# Side-chain swaps in a minibinder against a DNA repair methyltransferase

A reactive cysteine, which accepts alkyl groups from damaged DNA, marks the binding site on this target, the methylated-DNA--protein-cysteine methyltransferase of Clupeocephala. All structures and outcomes here came from computational prediction, and none was measured in an experiment.

Target sequence: MSDSGSCVLREVTLCSPVGEILLSGCEIGVHTINIKLGTDKDESVHPVGPSEMSPQLQHCVDWLQCYFMKPESVSALPLPTLHNPLMQSDSFKAHVLWTLFKEVGLGKTVSYKQLAEMIGNPKAVRAVGSAMKNNPIPLIVPCHRVLRSSGDSGSYMGGKGDDIKLNASKSEKSI

Starting binder, 80 residues: QRRDYSEEELREIVRSKFARFIEYLRENGYLDDLSNQQIALIFLIDLMHDPGVSPRQMRTAVRILRELMREYGLELDDSQ

The two are predicted to dock like this:
Amino acid sequence: MSDSGSCVLREVTLCSPVGEILLSGCEIGVHTINIKLGTDKDESVHPVGPSEMSPQLQHCVDWLQCYFMKPESVSALPLPTLHNPLMQSDSFKAHVLWTLFKEVGLGKTVSYKQLAEMIGNPKAVRAVGSAMKNNPIPLIVPCHRVLRSSGDSGSYMGGKGDDIKLNASKSEKSI
Amino acid sequence: QRRDYSEEELREIVRSKFARFIEYLRENGYLDDLSNQQIALIFLIDLMHDPGVSPRQMRTAVRILRELMREYGLELDDSQ
């Protein structure tokens, strides 16, 4: 008989610059983020609607709002607490995602190979890729910081990514 | 205070950056490890932190990206 009383999930939908963010979580922390990428103009203000948010879910909403609207300030906020079943497991994927979350902060990037080395398994590069594919909490678990090509930009697309050194030539303190 | 890119400028930026992103994924063998939705999301996250791109331009960027991904044969799934 399964134990059905472990988590009570709440959901909240947010508008965002890239589309709708469906955030799911419990009293302990965030479970998932799903993003429905927007393709049309919506000229109405979408209500966040009445929601019964836990303090942890509300904190995640505040963090996401800062991340999208004032990204240079988001590092001043505590990271949201995560409580996703995959990430609570002992799997290799969980280890990858936790290492990303804890070690690859704003303004940092790593390659798949570097991340495999950080985890202590330098030959598991493909398994790191599989973990990226299964990231249940994008944005907060920063898989977008893993796909960096090497170079001085910190972004594969020639921009600065989401690091905070956009105006500075370098930030030696974070390395 | 932020000056928005024109739609034409934004299209050039998106096209150039996406081409480099796809080239990187292909060269490293990662392209098959990501869904088209993940490719789009990762790209858009990086784009929105470009200092020349404001949040209000991102809806236009999503539209441009959908067209571009179709050209690459990476069409996004429009769940309805």

The binder's first helix lay against target L147 to S149, Y156 and M157. Its second ran from target K133 past H144, the neighbor of the reactive C143, to Y67 and F68. Its third covered target P17, V18 and G38.

Every swap below was made in the binder. Each mutant was compared with the parent, meaning the best design up to that point.

## L25R and H49N

This mutant performed about as well as the parent in silico. In helix 1, L25 had grazed target L147, and arginine found no lasting partner. In helix 2, H49 had rested against target Y67, P71 and D162, whereas asparagine hydrogen-bonded to the target backbone from D162 to K165 and touched I164. The new polar contacts may have offset the lost ring contacts, but neither swap was kept.

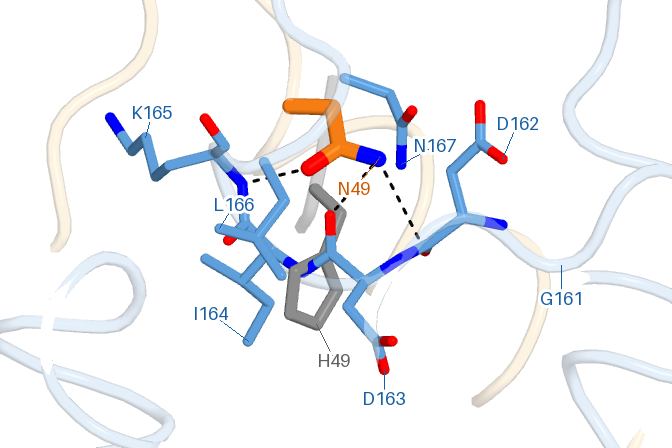
H49N near target D162 to K165, with the old side chain in gray, the new one in orange and target residues in blue. The close-ups each come from a single predicted structure, whose polar contacts are dashed; the text follows the consensus of the predictions, so the two can differ.

## K17G and I45Q

The pair made little difference in silico. Glycine in helix 1 gave up K17's hydrogen bond to the backbone of target M157. In helix 2, glutamine preserved I45's contacts with target L139 and H144 and added hydrogen bonds to target Y67 and H144. A polar group was apparently tolerable here when it had partners.

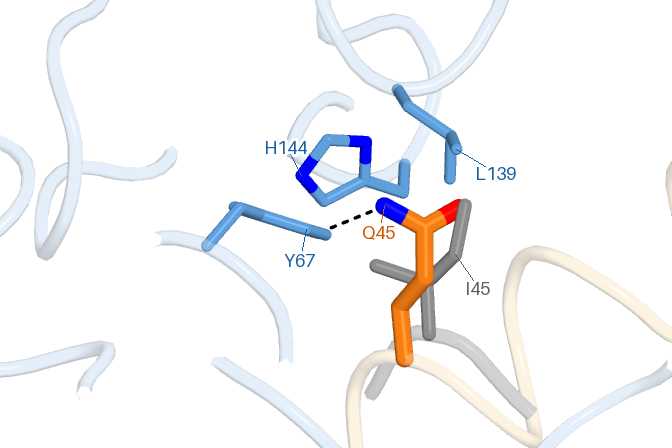
I45Q with target Y67, L139 and H144.

## A40L and I45A

Together these helix 2 swaps underperformed the parent in silico by a wide margin. The mutant could not be placed reliably on the target, so its contacts are unknown. A40 had only brushed target L37, while I45 had sat against target L139 and H144. Leucine may have crowded the first spot, or alanine may have left a hollow at the second.

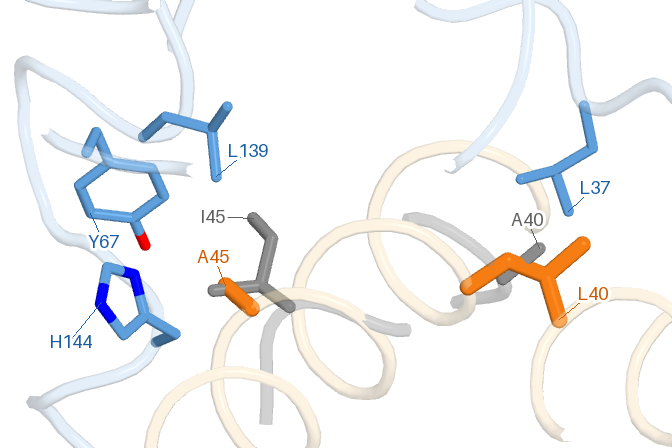
I45A and A40L with target L37, Y67, L139 and H144.

## I45P

Proline at position 45 underperformed in silico. It lost isoleucine's hold on target L139 and H144 and only skimmed target Y67. Binder Y24, L44 and D46 also lost contacts, although L44 picked up target V18. Proline is short and cannot donate a backbone hydrogen bond, so it probably both underfilled the site and strained helix 2.

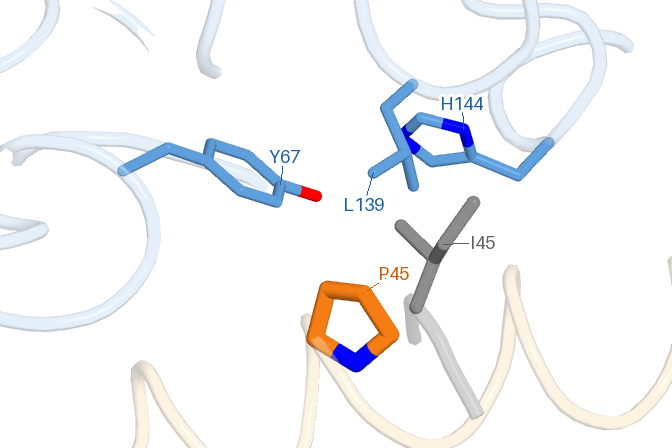
I45P with target Y67, L139 and H144.

## I42Y

The tyrosine mutant was roughly level with the parent in silico. I42, in helix 2, had touched target H144 and L147. The longer aromatic side chain kept H144 and exchanged L147 for C143. Reaching the reactive cysteine thus brought no predicted advantage.

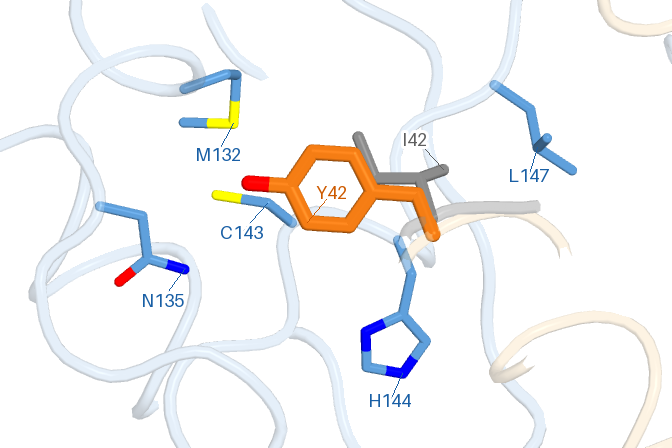
I42Y with target C143, H144 and L147.

## L34E

In silico, this swap underperformed the parent. L34, in the loop before helix 2, had made only glancing contact with target K133 and L147. Glutamate grazed target Y112 instead, and binder Q38 stopped resting against target K133. Leucine may have helped position the start of helix 2, though such faint contacts explain little.

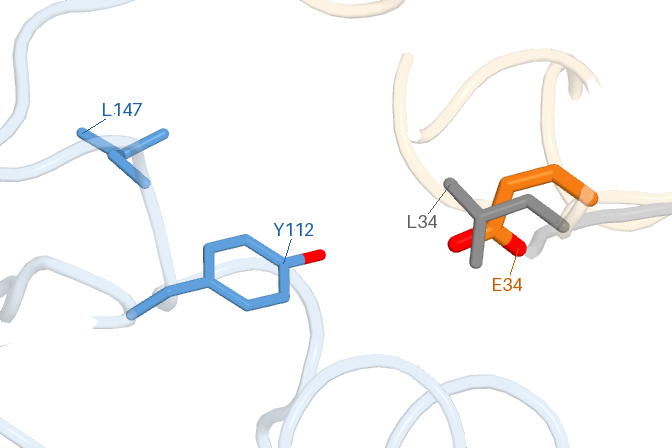
L34E with target Y112 and L147.

## L25A

Trimming L25 to alanine left performance about the same in silico. Its faint contact with target L147 vanished and the binder shifted, separating binder I42 from target L147 and binder D46 from target M157. As with the earlier arginine, position 25 seemed to contribute little directly.

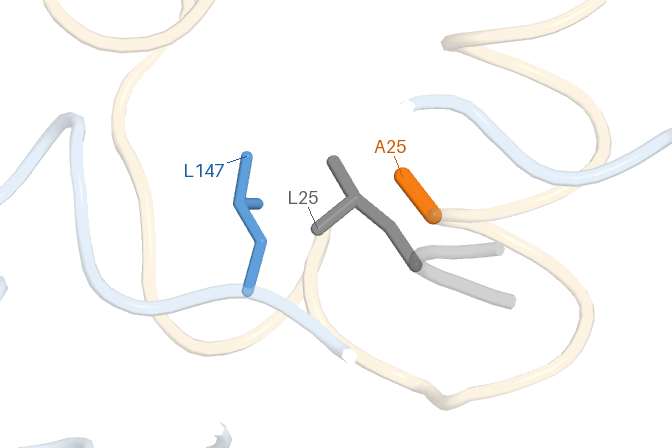
L25A beside target L147.

## P55I

This mutant matched the parent in silico. Isoleucine in helix 3 lay against target P17 and M69, just as proline had. Either nonpolar side chain seemed adequate for that greasy patch.

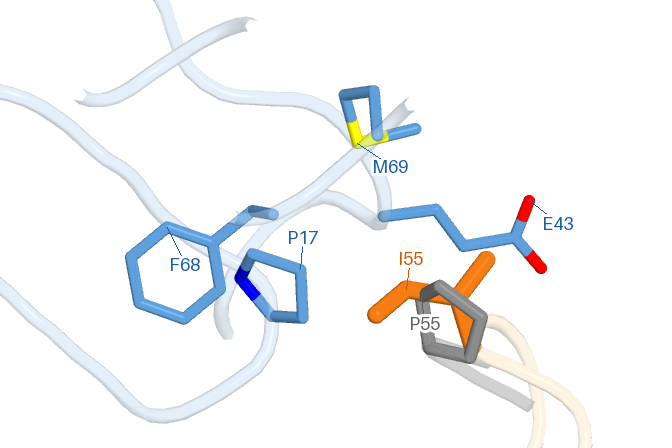
P55I with target P17, F68 and M69.

## F21W and Q38E

The double mutant underperformed in silico. In helix 1, F21 had touched target Y156 and M157, but the larger tryptophan retained only Y156. In helix 2, Q38 had leaned on target K133 and hydrogen-bonded to its backbone, while glutamate bonded to the backbone of target N134 and N135. Binder Y24 and I42 both lost target L147. Either swap could have been responsible.

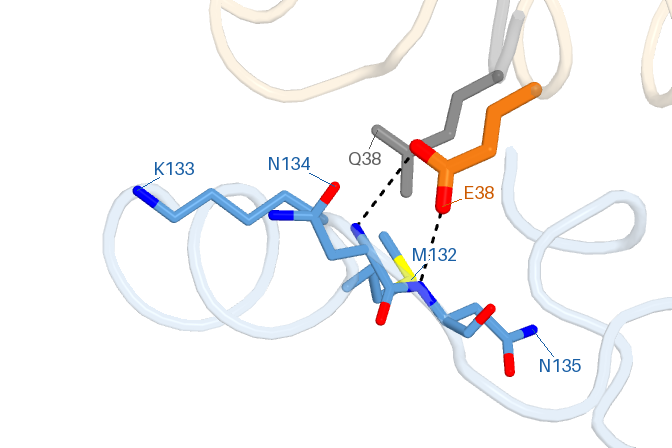
Q38E with target M132, K133, N134 and N135.

## Y30M and Q38R

These swaps underperformed the parent in silico. Methionine in the loop after helix 1 still touched target Y112, though without tyrosine's flat ring. Arginine left Q38's partner, target K133, for hydrogen bonds to the backbone of target M132 and N135, and binder Y24 lost target Y156. The new bonds did not yield a better design, but the cost cannot be assigned to one swap.

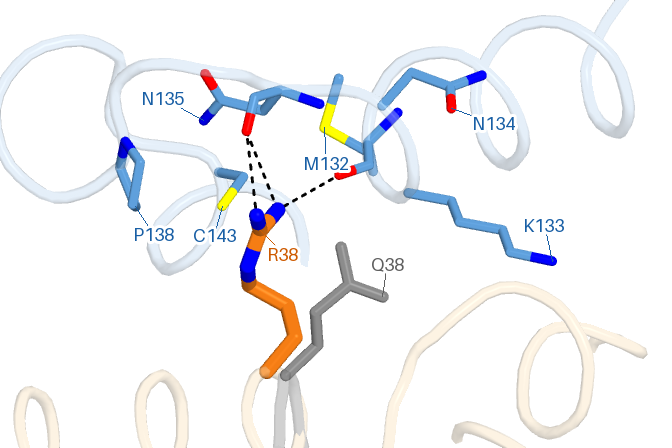
Q38R with target M132 to N135, P138 and C143.

## Y24L and Q38D

In silico, the mutant underperformed its parent. Y24, in helix 1, had spanned target L147, R148, S149 and Y156 and hydrogen-bonded to the R148 backbone. Leucine, smaller and without a hydroxyl, kept only Y156. Aspartate at 38 made no lasting contact, and the binder shifted. Every charged replacement for Q38 had lost target K133, suggesting that the neutral amide suited this spot, but each came with a second swap.

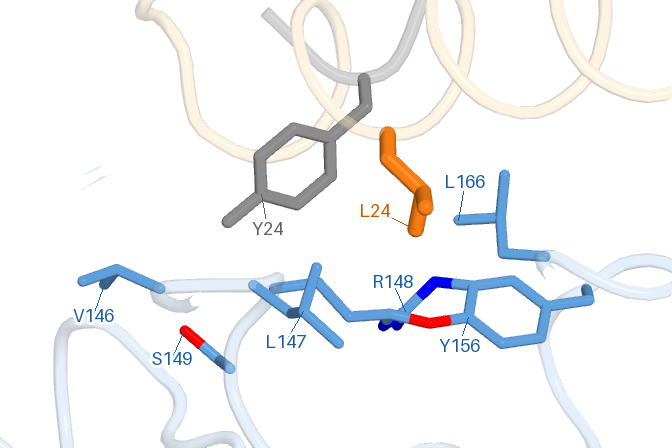
Y24L with target L147, R148, S149 and Y156.

## R20L and S79Q

Performance in silico was essentially unchanged. R20 in helix 1 had skimmed target Y156, and S79 in the tail had skimmed target K36. Neither replacement held a contact, as might be expected at the rim of an interface. A new hydrogen bond from binder R59 to the backbone of target D40 brought no evident gain.

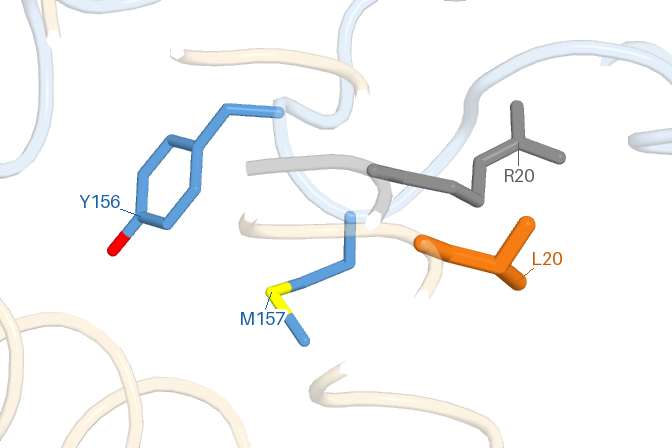
R20L near target Y156 and M157.

## V62I

Isoleucine ran even with valine in silico. Both branched, nonpolar side chains sat against target V18 and G38 from helix 3, and the extra carbon found no new partner. The starting design remained the parent.

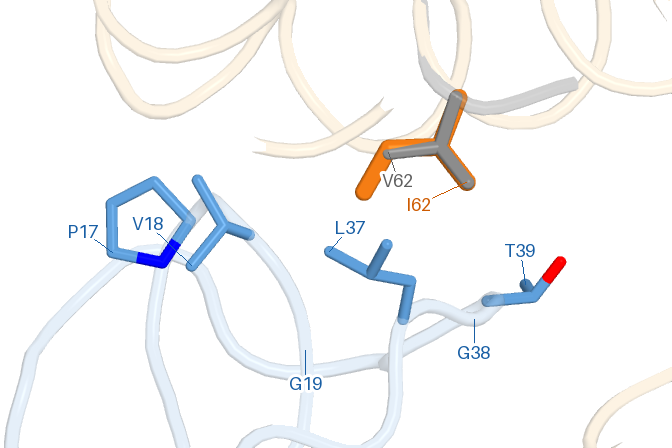
V62I with target V18, L37 and G38.

## D46H

This swap outperformed the parent in silico. Histidine in helix 2 lay against target M157, as aspartate had. Elsewhere, binder Y30 gained a hydrogen bond to the backbone of target R148, and binder L44 reached target V18. A largely neutral ring plausibly suited the nonpolar methionine better than a carboxylate did, particularly with the acidic target D162 and D163 nearby. The D46H mutant became the parent.

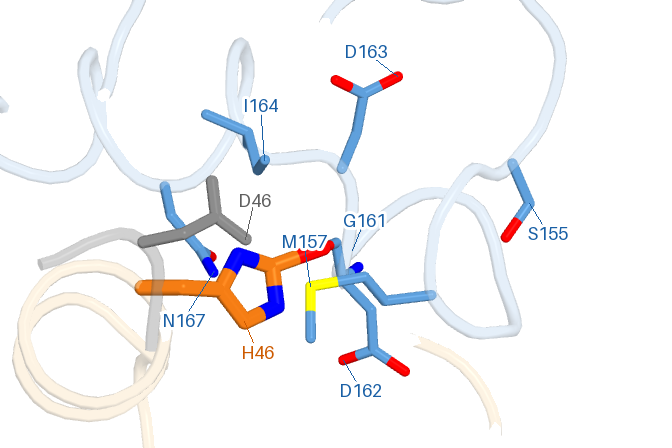
D46H with target M157, D162 and D163.

## R2F and H49F

Added to D46H, this pair outperformed the parent in silico. Position 2, in the N-terminal tail, had no lasting target contact before or after. H49 had touched only target P71 in this parent, whereas phenylalanine reached target Y67, P71, D162 and I164, and its backbone hydrogen-bonded to target N167. Binder I45 gained target Y67 and F68, while binder Y24 lost target S149.

The contacts suggest that a hydrophobic ring filled this largely nonpolar corner better, but H49F was never tried alone. Both swaps were carried into the new parent.

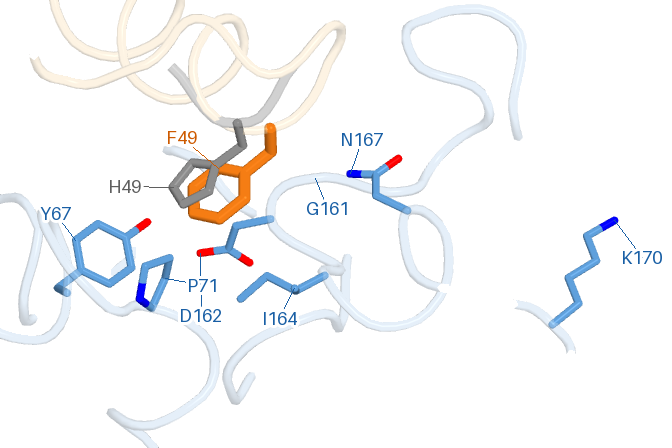
H49F with target Y67, P71, D162, I164 and N167.

## Q1S and S35T

The mutant performed on a par with the new parent in silico. Position 1 stayed free of the target. In the loop before helix 2, threonine touched target K133, which serine had not, and the backbone of binder D32 hydrogen-bonded to that lysine. Binder N28 and F49 lost their hydrogen bonds to target S149 and N167, perhaps cancelling the gain.

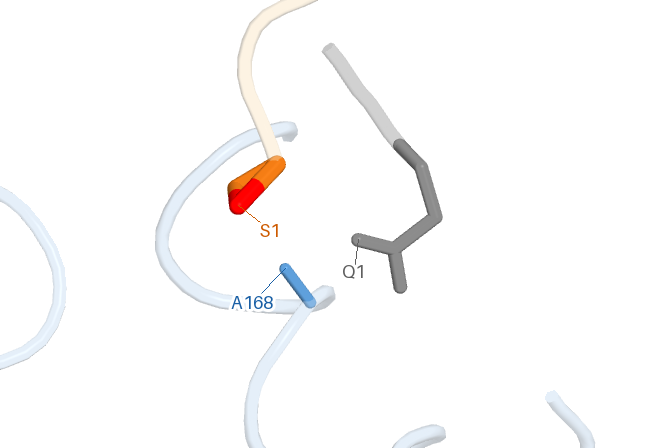
Q1S near target A168.

## Q1S

On its own, Q1S made no appreciable difference in silico. Neither glutamine nor serine held a target contact, consistent with a chain end lying outside the interface.

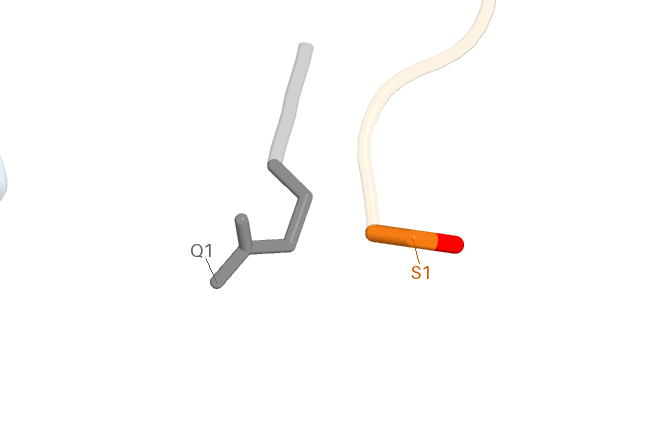
Q1S, with the old binder laid onto the new pose and no target residue close enough to draw.

## Q1S and V62I

This combination neither outperformed nor underperformed the parent in silico. Serine again found no partner. Isoleucine kept valine's contacts with target V18 and G38 but lost target L37, as did binder L44. Extra bulk at 62 again offered nothing, and the parent was retained.

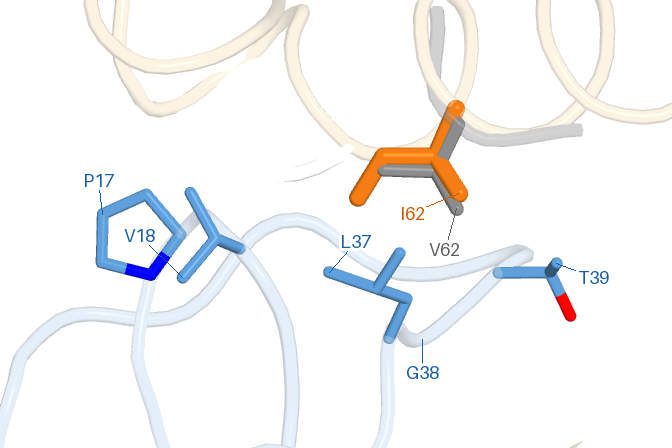
V62I with target P17, V18, L37 and G38.

## The final design

The best design carried R2F, D46H and H49F. It far outperformed the starting binder in silico, and its interface was predicted with confidence.

Final sequence: QFRDYSEEELREIVRSKFARFIEYLRENGYLDDLSNQQIALIFLIHLMFDPGVSPRQMRTAVRILRELMREYGLELDDSQ

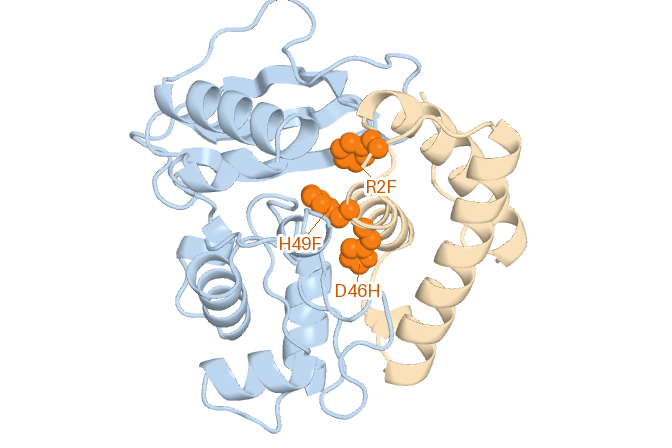
The final complex, with the target in pale blue, the binder in pale orange and the side chains that differ from the start as orange spheres.

## What this target wants from a binder

The predictions favored a largely nonpolar face on helix 2. In the final model, binder L41, I42, L44, I45 and M48 covered target V18, L37, Y67, F68, L139 and H144. Position 45 appeared to need a sizeable, helix-compatible side chain, either isoleucine or a glutamine with hydrogen-bond partners.

Rings were favored at the end of that helix. Histidine at 46 was the only swap to improve a design by itself, and in the final model it touched target L147, Y156 and M157 and hydrogen-bonded to target Y156 and the H144 backbone. Phenylalanine at 49, which arrived with R2F, lay among target Y67, P71 and I164.

Around this core, the better designs kept binder F21 and Y24 against target Y156, Y30 against target Y112, and a neutral Q38 bonded to the target backbone at K133. Most of that evidence came from paired swaps. In helix 3, modest nonpolar side chains sufficed at 55 and 62, while swaps at 1, 20, 25 and 79 offered no predicted benefit.

The predictions argued against proline at 45, glutamate at 34 and, most strongly, A40L combined with I45A. They also cast doubt on a charge at 38. Extra hydrogen bonds did not reliably help, and the predicted gains came with side chains that seemed better matched to the target's nonpolar surface.